Mutating an antibody Fv against a Magnetospirillum STAS domain

Target, a STAS domain-containing protein from Magnetospirillum: MDGGIVICLTGRVDYAAVGSFTSIIETAQELSPKRLLVDMTQVSGIDSVGFGLMIMLREALPTAQIVLSGAEGVAKRLLGLFDASSLFEIRE

Starting Fv: VH: EVQLLESGGRLVQPGGSLTLSCAASGFTFFSFDMSWLRQAPGKGLEWVSGISASGDDTYYAASVKGRFTISRDNSKNTLYLQMNSLTADDTAVYYCAKAISIEGGGDIFSYWGQGTLVTVSS VL: DIQMTQSPSTLSASVGDRVNITCRASQSISNNLAWYQQKPGKAPKFLMYKASNLATGVPSRFSGSGSGTEFTLTISSLQPDDFATYYCQHYYSTPTTFGQGTKVEIK

Predicted starting complex, target first:
Amino acid sequence: MDGGIVICLTGRVDYAAVGSFTSIIETAQELSPKRLLVDMTQVSGIDSVGFGLMIMLREALPTAQIVLSGAEGVAKRLLGLFDASSLFEIRE
Amino acid sequence: EVQLLESGGRLVQPGGSLTLSCAASGFTFFSFDMSWLRQAPGKGLEWVSGISASGDDTYYAASVKGRFTISRDNSKNTLYLQMNSLTADDTAVYYCAKAISIEGGGDIFSYWGQGTLVTVSS
Amino acid sequence: DIQMTQSPSTLSASVGDRVNITCRASQSISNNLAWYQQKPGKAPKFLMYKASNLATGVPSRFSGSGSGTEFTLTISSLQPDDFATYYCQHYYSTPTTFGQGTKVEIK
């Protein structure tokens, strides 16, 4: 895929990440990308509230391809449990 | 709304040193790469230095490498540029910019501060 | 380093004119090109990236084209707000570099 924007998440993806997701959504909406790469290499965990924030991101960019990249360990397992591949492209 | 406010620009003598600051608000500063750019009076734009969101990776234009140091304090939402061994060629308006990485390439600069003027003259 | 060369350096135009600004790279940069607008005394404003992808809020009279070494910014019908200096930027490799600018003046 040619030329999508890259955004990094760090730390836990839980209720405290509202600000980060707001900033990501605003940035993506300003740039109108066809593709958004979400770099999750520094994500330490995800809970169900945090996955709800990821769903909000999906809904805010209904025409963009959203790729989740680099999740490891607990975060990778939780993405599987939440069936994230139904909404996002998952990349190692 | 995104705000970037540069400060610290002033008149300095050749060989002198100066630290620029950029206060960021309206976005989660720690989530984004940042850069300094400059524009000499009546001239075009020049990228000076960049720093990753975490602060772990820093990059410099050849003209400033070894003399300038970029840093950030994510707890204070502040970007810095330490400038040493200044020469007349460093006279410019310095801009702080929010950088967005493009997959398969480098950065574009989606938002710029108002700039701060550095003048290097005897 | 990749050199970016813009032409013309200055362009005189009237409201309603179609304006074309050219940016040439010293080597292929694929479509890793952005355009910026700058008015006197103000910071640059981001217009588009990937040669042709407009930022939100940029009027549709702005368009971009090109790939490889030659790129064009077009303003289909120049408006009073469009009199400014325009810069292209490559982001293919480090260091990113800018063209020298094209000033669009009224006349």

Numbering runs sequentially along each chain rather than following an antibody scheme. Binder residues are marked VH or VL, and unmarked residues are the target's. All structures, and the effect of every mutation, come from prediction rather than measurement.

The site covers the target's N-terminal strand around Gly4 to Val6, a helix running through Gly19 to Leu31, and the loop that follows. CDR-H1 lies along the helix with VH Thr28 and VH Phe32. CDR-H3 pairs with the strand through the backbones of VH Ser101 and VH Glu103, and the glutamate forms salt bridges with Arg35 and Arg91. VH Ile100, VH Ile108, VL Phe46 and VL Tyr49 surround Leu31, while CDR-L2 holds the end of the helix. Each mutant is built on the template, the best design so far, beginning with this Fv.

With the template as baseline, VH G26H + VH S101V + VL T56H lowers predicted affinity. VH His26 only grazes Glu26, as the glycine did, and VH Val101 keeps the backbone pairing with Val6 while adding side-chain contact. In CDR-L2, VL Thr56 hydrogen-bonds to Ser32 and the backbones of Gln29 and Glu30. Histidine retains only the main-chain bond and packing with Glu30, a plausible source of the loss.

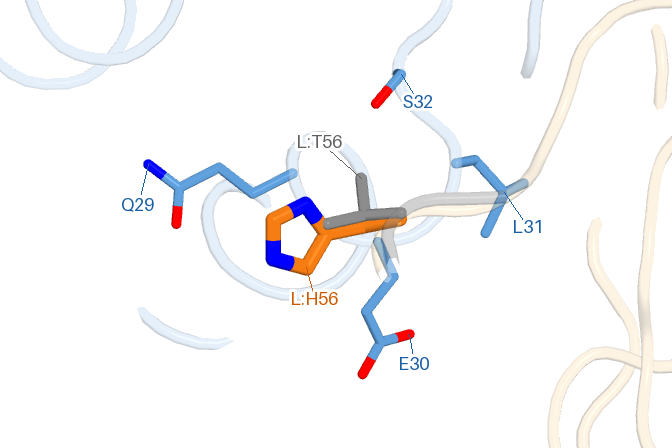
VL T56H beside Gln29, Glu30, Leu31 and Ser32, with the old side chain gray, the new one orange and target residues blue. Throughout, dashed lines are the polar contacts of just the one model drawn; the text follows the consensus of the predictions, so the two can differ.

Carrying VL T56G alone, the binder is expected to attach less firmly. Only the main-chain bond to Glu30 survives. The end of a helix exposes carbonyls that need partners, and threonine's short hydroxyl-bearing side chain seems to serve them better than glycine or histidine.

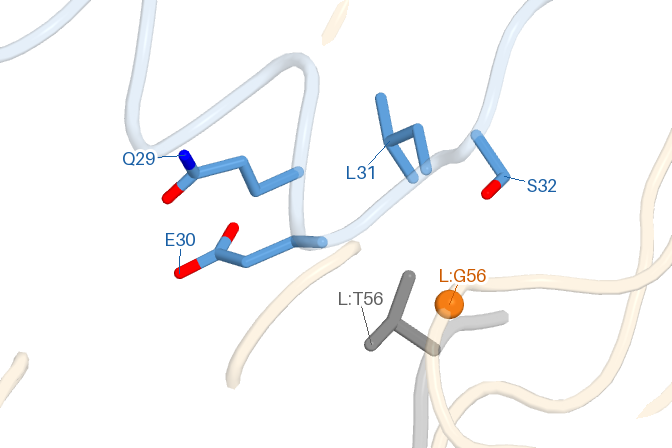
VL T56G near Gln29, Glu30, Leu31 and Ser32.

VH S31T + VH S101L + VH S110Y hardly moves predicted binding, so the template stays. VH Thr31 in CDR-H1 gains a hydrogen bond to Ser20 and contact with Ile24. In CDR-H3, VH Leu101 leans against Val6, and VH Tyr110 reaches Thr27 and Leu31. The interface looks richer, and the contacts do not explain why nothing is gained.

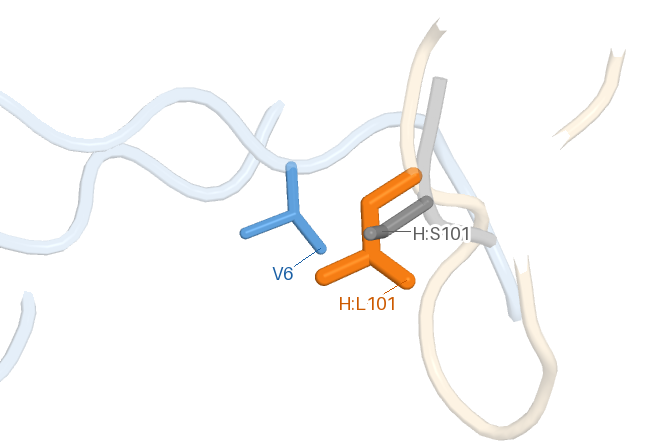
VH S101L next to Val6.

Placed in the template, VH S31R + VH I102F + VL K50T shifts predicted binding sharply for the worse. The Fv moves on the target. VH Arg31 reaches Gly19 and Ser23, but VH Thr28 loses much of its hold there. VH Phe102 gives up the isoleucine's fit against Gly3 and Ile5, and VL Thr50 loses the lysine's contact with Gly3. A weaker grip on the N-terminus may be what lets the pose slip.

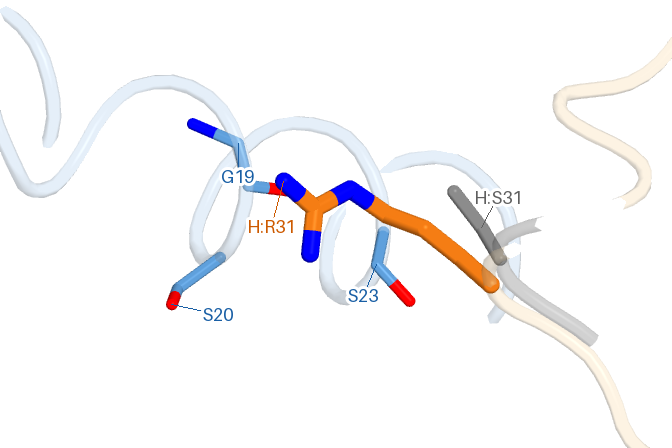
VH S31R with Gly19, Ser20 and Ser23, the old binder laid onto the new pose.

Relative to the template, VH K98S + VH I102W greatly weakens the modelled association. No reliable complex emerges, so the new contacts are unknown. The mutations remove the lysine that hydrogen-bonds to Thr27 and put a large ring beside the N-terminal strand. Both aromatics tried at VH 102 appear in poor mutants, which hints at limited room, although neither is tested alone.

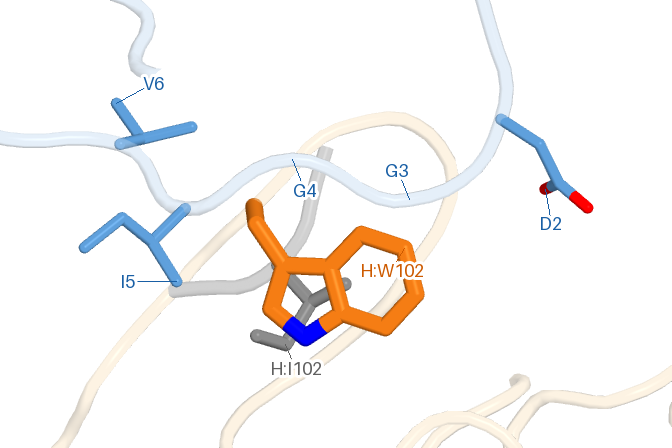
VH I102W near Asp2 to Val6, the mutant laid onto the template's pose.

The predicted interaction between the target and the VL Y49F mutant benefits, and it becomes the template. This framework tyrosine sits against Ile5 and Leu31 and hydrogen-bonds to the Leu31 backbone. Phenylalanine gives up that bond, keeps both nonpolar contacts and adds Pro33. A buried hydroxyl must repay the cost of shedding water, and in this greasy patch it may not.

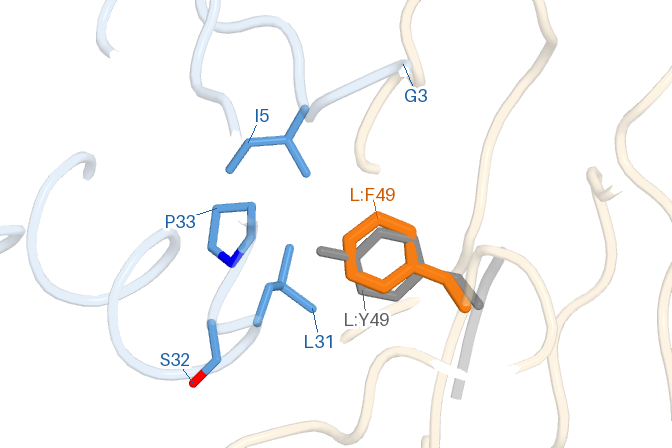
VL Y49F among Gly3, Ile5, Leu31, Ser32 and Pro33.

Against the new baseline, VH F32Y + VH S101K + VL F49Y greatly lowers predicted affinity. VH Tyr32 hydrogen-bonds to Ser23 and Thr27 but loses the packing against Thr27. VH Lys101 makes no stable contact, so the Val6 pairing goes, and VL Tyr49 misses Ile5 and Pro33. The mutant undoes the preceding gain, but the other two mutations may share the blame.

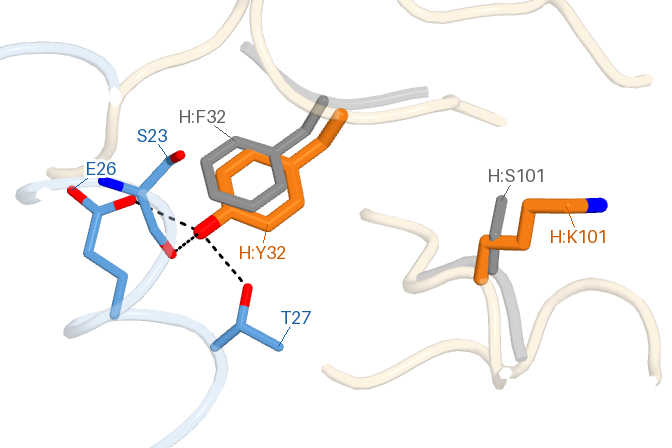
VH F32Y + VH S101K with Ser23, Glu26 and Thr27, the old binder laid onto the new pose.

With VH E103G + VH Y111D + VL N53D, the binder is expected to attach far less firmly, and it finds no dependable pose. Glycine removes the salt bridge to Arg35 and may loosen the loop that pairs with Gly4. VL Asn53 bonds to the backbone of Leu31 and Ser32, and aspartate cannot donate to carbonyls as an amide can. VH Tyr111 has no stable contact to lose in this template. The three effects cannot be separated.

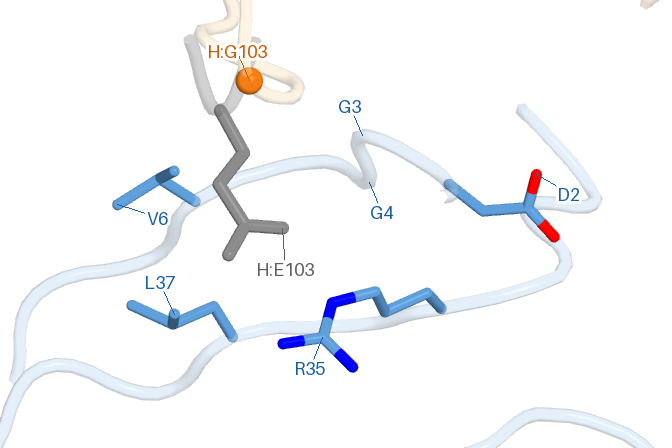
VH E103G near Asp2, Gly3, Gly4, Val6, Arg35 and Leu37, the mutant laid onto the template's pose.

VH T28H + VH S101K improves predicted binding, and both mutations are carried forward. VH His28 keeps the contacts with Gly19 and Ser20 and the backbone bond to Ser23, losing only threonine's side-chain bond. This time VH Lys101 preserves the Val6 pairing and also rests against that valine, presumably through its aliphatic stem. Either mutation could supply the gain, but the lysine is evidently compatible with the site.

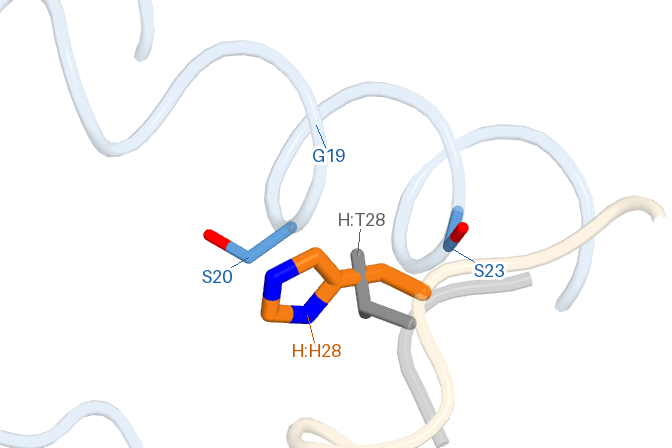
VH T28H beside Gly19, Ser20 and Ser23.

Introduced into the template, VH S31T + VL F49G leaves predicted binding about where it was, and neither is kept. VH Thr31 again engages Ser20 and Ile24, while VL Gly49 loses all of the ring's contacts with Ile5, Leu31 and Pro33. Gains and losses may cancel. Alternatively, the advantage of phenylalanine at VL 49 may lie more in lacking the hydroxyl than in its packing.

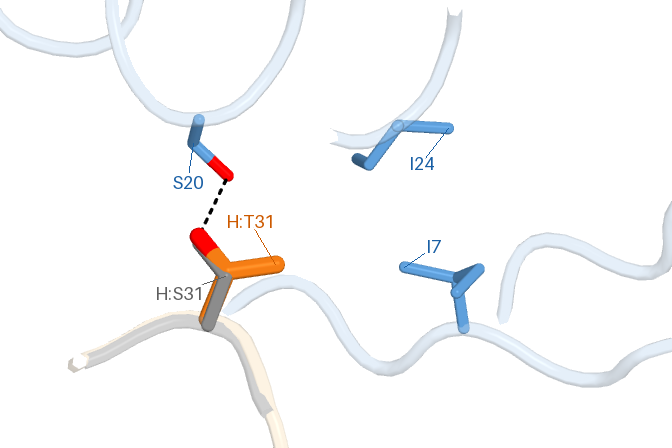
VH S31T near Ile7, Ser20 and Ile24.

Compared with the template, VH S31N + VH F32L + VH I102T weakens the modelled association. VH Asn31 gains contact with Ser20, but VH Leu32 merely brushes Ser23, where phenylalanine covers Ser23 and Thr27. VH Thr102 trades packing against Ile5 for light touches along the strand. VH His28 also loses its backbone bond to Ser23, suggesting that CDR-H1 sits less well on the helix.

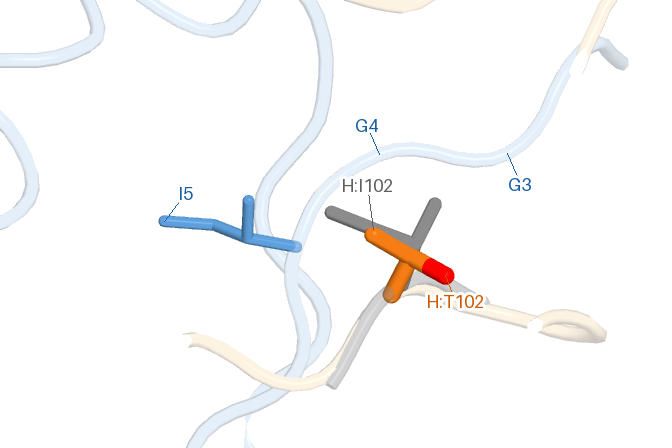
VH I102T beside Gly3, Gly4 and Ile5.

The predicted interaction with the VH F32Y single mutant suffers heavily. Tyrosine keeps the contacts with Ser23 and Thr27 and adds hydrogen bonds to both, so the contacts alone do not explain the result. The hydroxyl may be costly to bury or may crowd the helix. This mutation could also account for much of the loss in the earlier triple mutant containing it.

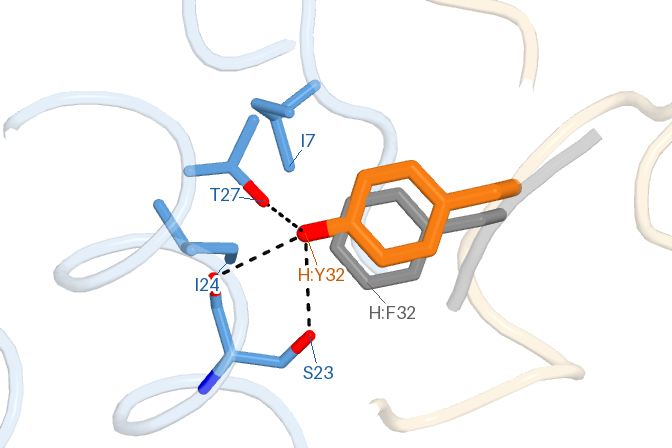
VH F32Y among Ile7, Ser23, Ile24 and Thr27.

Taking the template as baseline, VH K101W + VL N53D lowers predicted affinity. VH Trp101 pairs with and touches Val6 just as lysine does. VL Asp53, however, loses both of the asparagine's bonds, to the Leu31 and Ser32 backbone, and nearby contacts with Leu31 and Pro33 fall away. A carboxylate facing carbonyl oxygens is the likelier cause, though the tryptophan is not cleared.

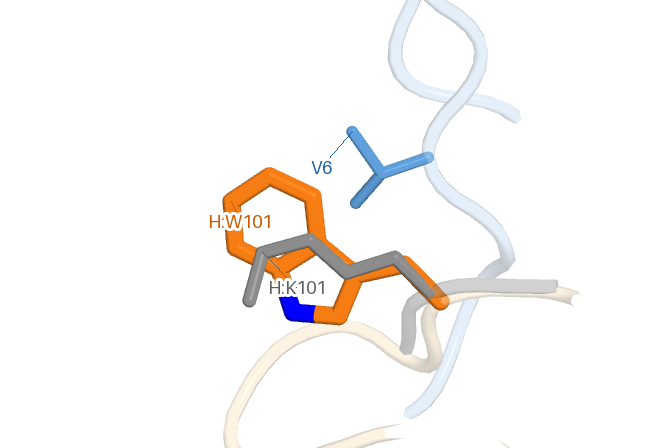
VH K101W next to Val6.

Carrying VH K98Q + VH I102T + VL K50Y, the binder is expected to attach more firmly, and this mutant becomes the template. VH Gln98 gives up the hydrogen bond to Thr27, and VH Thr102 again only skims the strand. VL Tyr50 exchanges the lysine's bond to the Asp2 backbone for one to Gly4, and lies over Gly3 and Gly4. Glycines leave the backbone open to a flat ring, making the tyrosine an attractive but unproven explanation. Elsewhere, VH Ser31 bonds to Ser20 and VH Phe32 reaches Ile24, while VH Glu103 loses its bridge to Arg91.

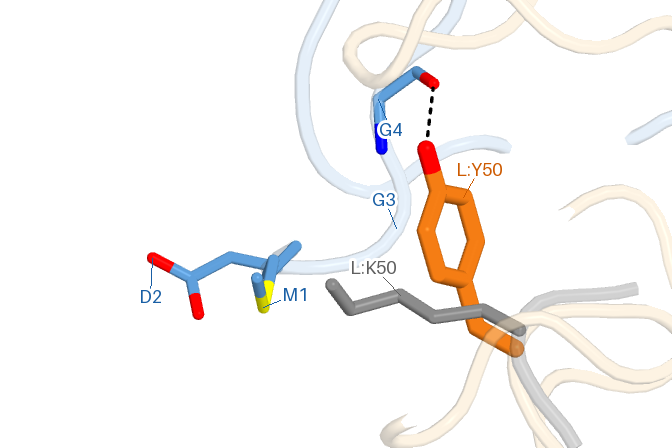
VL K50Y beside Met1, Asp2, Gly3 and Gly4.

VH H28S + VH S31L + VL A55L makes no clear difference to predicted binding and is not kept. VH Ser28 swaps packing for hydrogen bonds to Gly19 and Ser23. VH Leu31 does the reverse, replacing the bond to Ser20 with packing against Ser20 and Ile24. VL Leu55 gains contact with Glu30 and Leu31, but VH Ile108 loses Leu31 and VH Phe32 loses Ile24. The exchanges appear to balance.

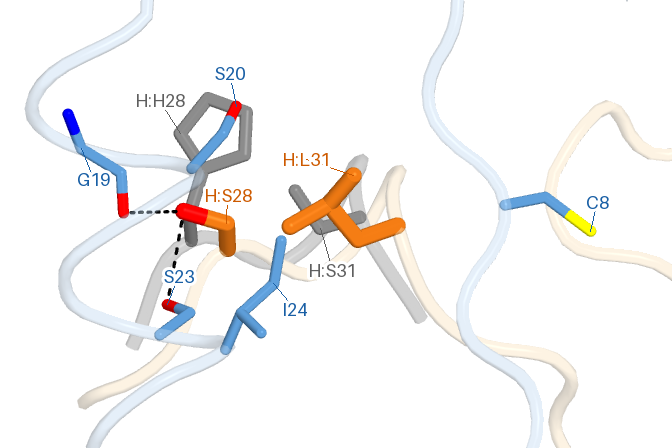
VH H28S + VH S31L near Cys8, Gly19, Ser20, Ser23 and Ile24.

In the template, VH F32E + VH I100E + VL S30Y shifts predicted binding very unfavorably, leaving no trustworthy pose. VH Phe32 and VH Ile100 together cover Ile5, Ser23, Ile24, Thr27 and Leu31. Two carboxylates would be hard to bury on this largely nonpolar surface, and probably matter more than the change at VL Ser30, a CDR-L1 residue with no stable target contact.

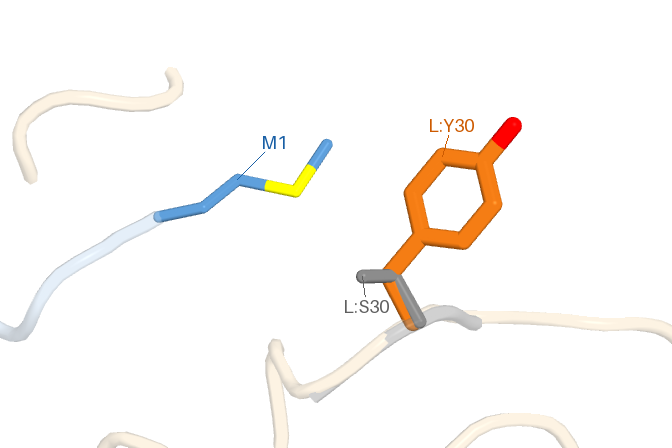
VL S30Y with Met1, the mutant laid onto the template's pose.

Relative to the template, VH S31R + VH F32L weakens the modelled association. VH Arg31 maintains a bond to Ser20 and adds packing, but VH Leu32 loses Ile24 and Thr27 and hardly reaches Ser23. VH His28 again drops its backbone bond to Ser23. Leucine is hydrophobic, yet seems to lack the reach and flat face needed here.

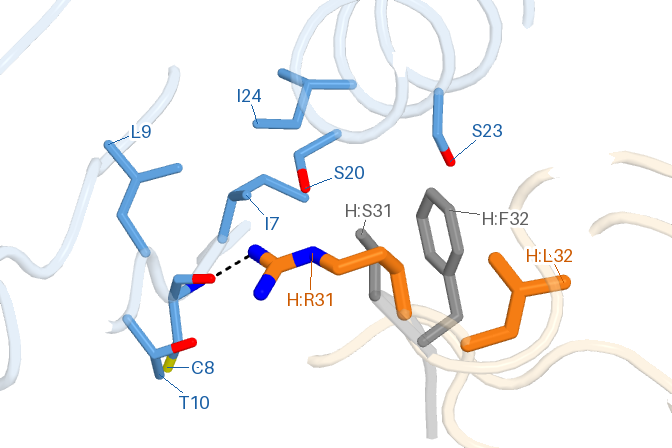
VH S31R + VH F32L near Ile7 to Thr10, Ser20, Ser23 and Ile24.

The predicted interaction with the VH F32L + VL Y50H mutant suffers, and the template stands. VL His50 bonds to the Gly3 and Gly4 backbone but no longer covers Gly4, while VH Leu32 only grazes Thr27. Every mutant with this leucine ranks below its template, so it is the stronger suspect, although it never appears alone.

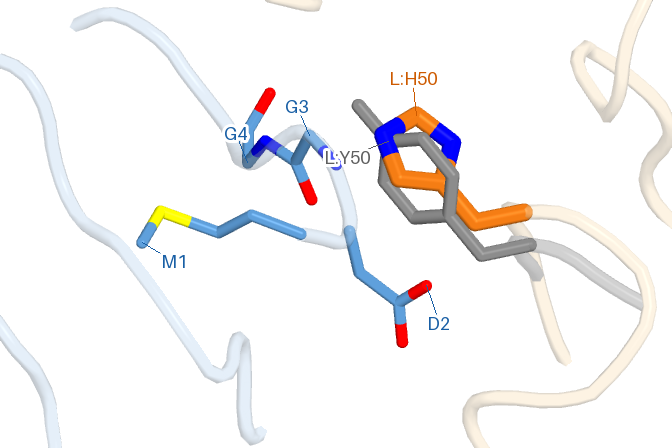
VL Y50H beside Met1, Asp2, Gly3 and Gly4.

The best design overall carries VH T28H + VH K98Q + VH S101K + VH I102T + VL Y49F + VL K50Y. Its interface is confidently modelled, and its predicted binding is far better than the starting Fv's.

Final Fv: VH: EVQLLESGGRLVQPGGSLTLSCAASGFHFFSFDMSWLRQAPGKGLEWVSGISASGDDTYYAASVKGRFTISRDNSKNTLYLQMNSLTADDTAVYYCAQAIKTEGGGDIFSYWGQGTLVTVSS VL: DIQMTQSPSTLSASVGDRVNITCRASQSISNNLAWYQQKPGKAPKFLMFYASNLATGVPSRFSGSGSGTEFTLTISSLQPDDFATYYCQHYYSTPTTFGQGTKVEIK

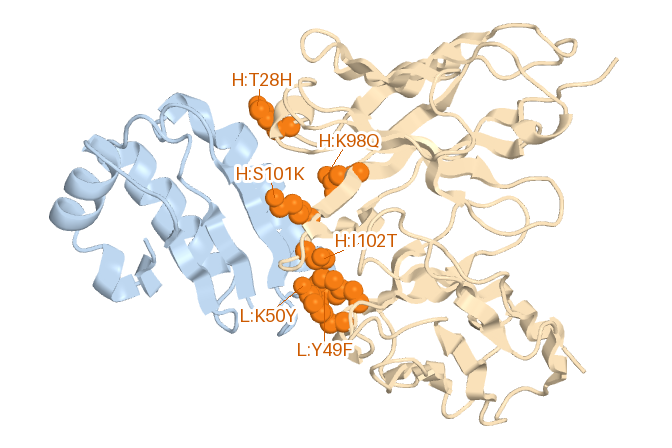
The whole final complex, with the target pale blue, the binder pale orange and side chains that differ from the start as orange spheres.

Along the helix, the predictions favor nonpolar cover. That means phenylalanine at VH 32 against Ser23, Ile24 and Thr27, with VH Ile100, VH Ile108 and VL Phe46 around Leu31. Phenylalanine is preferred to tyrosine at VL 49, although the ring itself may be dispensable. At the end of the helix and in the following loop, they favor small, neutral hydrogen-bond donors, VL Thr56 and VL Asn53.

Along the N-terminal strand, the predictions favor backbone pairing from VH 101 and VH 103. Several side chains preserve it at VH 101, and the best design has lysine there, with VH Glu103 facing Arg35. VL Tyr50 over the glycines, VH Thr102, VH Gln98 and VH His28 all belong to improved mutants, without individual proof.

The clearest things to avoid are tyrosine at VH 32 and glycine at VL 56. Combined mutants also argue against leucine at VH 32, acids at VH 32, VH 100 or VL 53, large aromatics at VH 102, and glycine at VH 103. An added hydrogen bond is no guarantee of better predicted binding to this target, since in both single phenylalanine-tyrosine comparisons the ring without the hydroxyl is favored.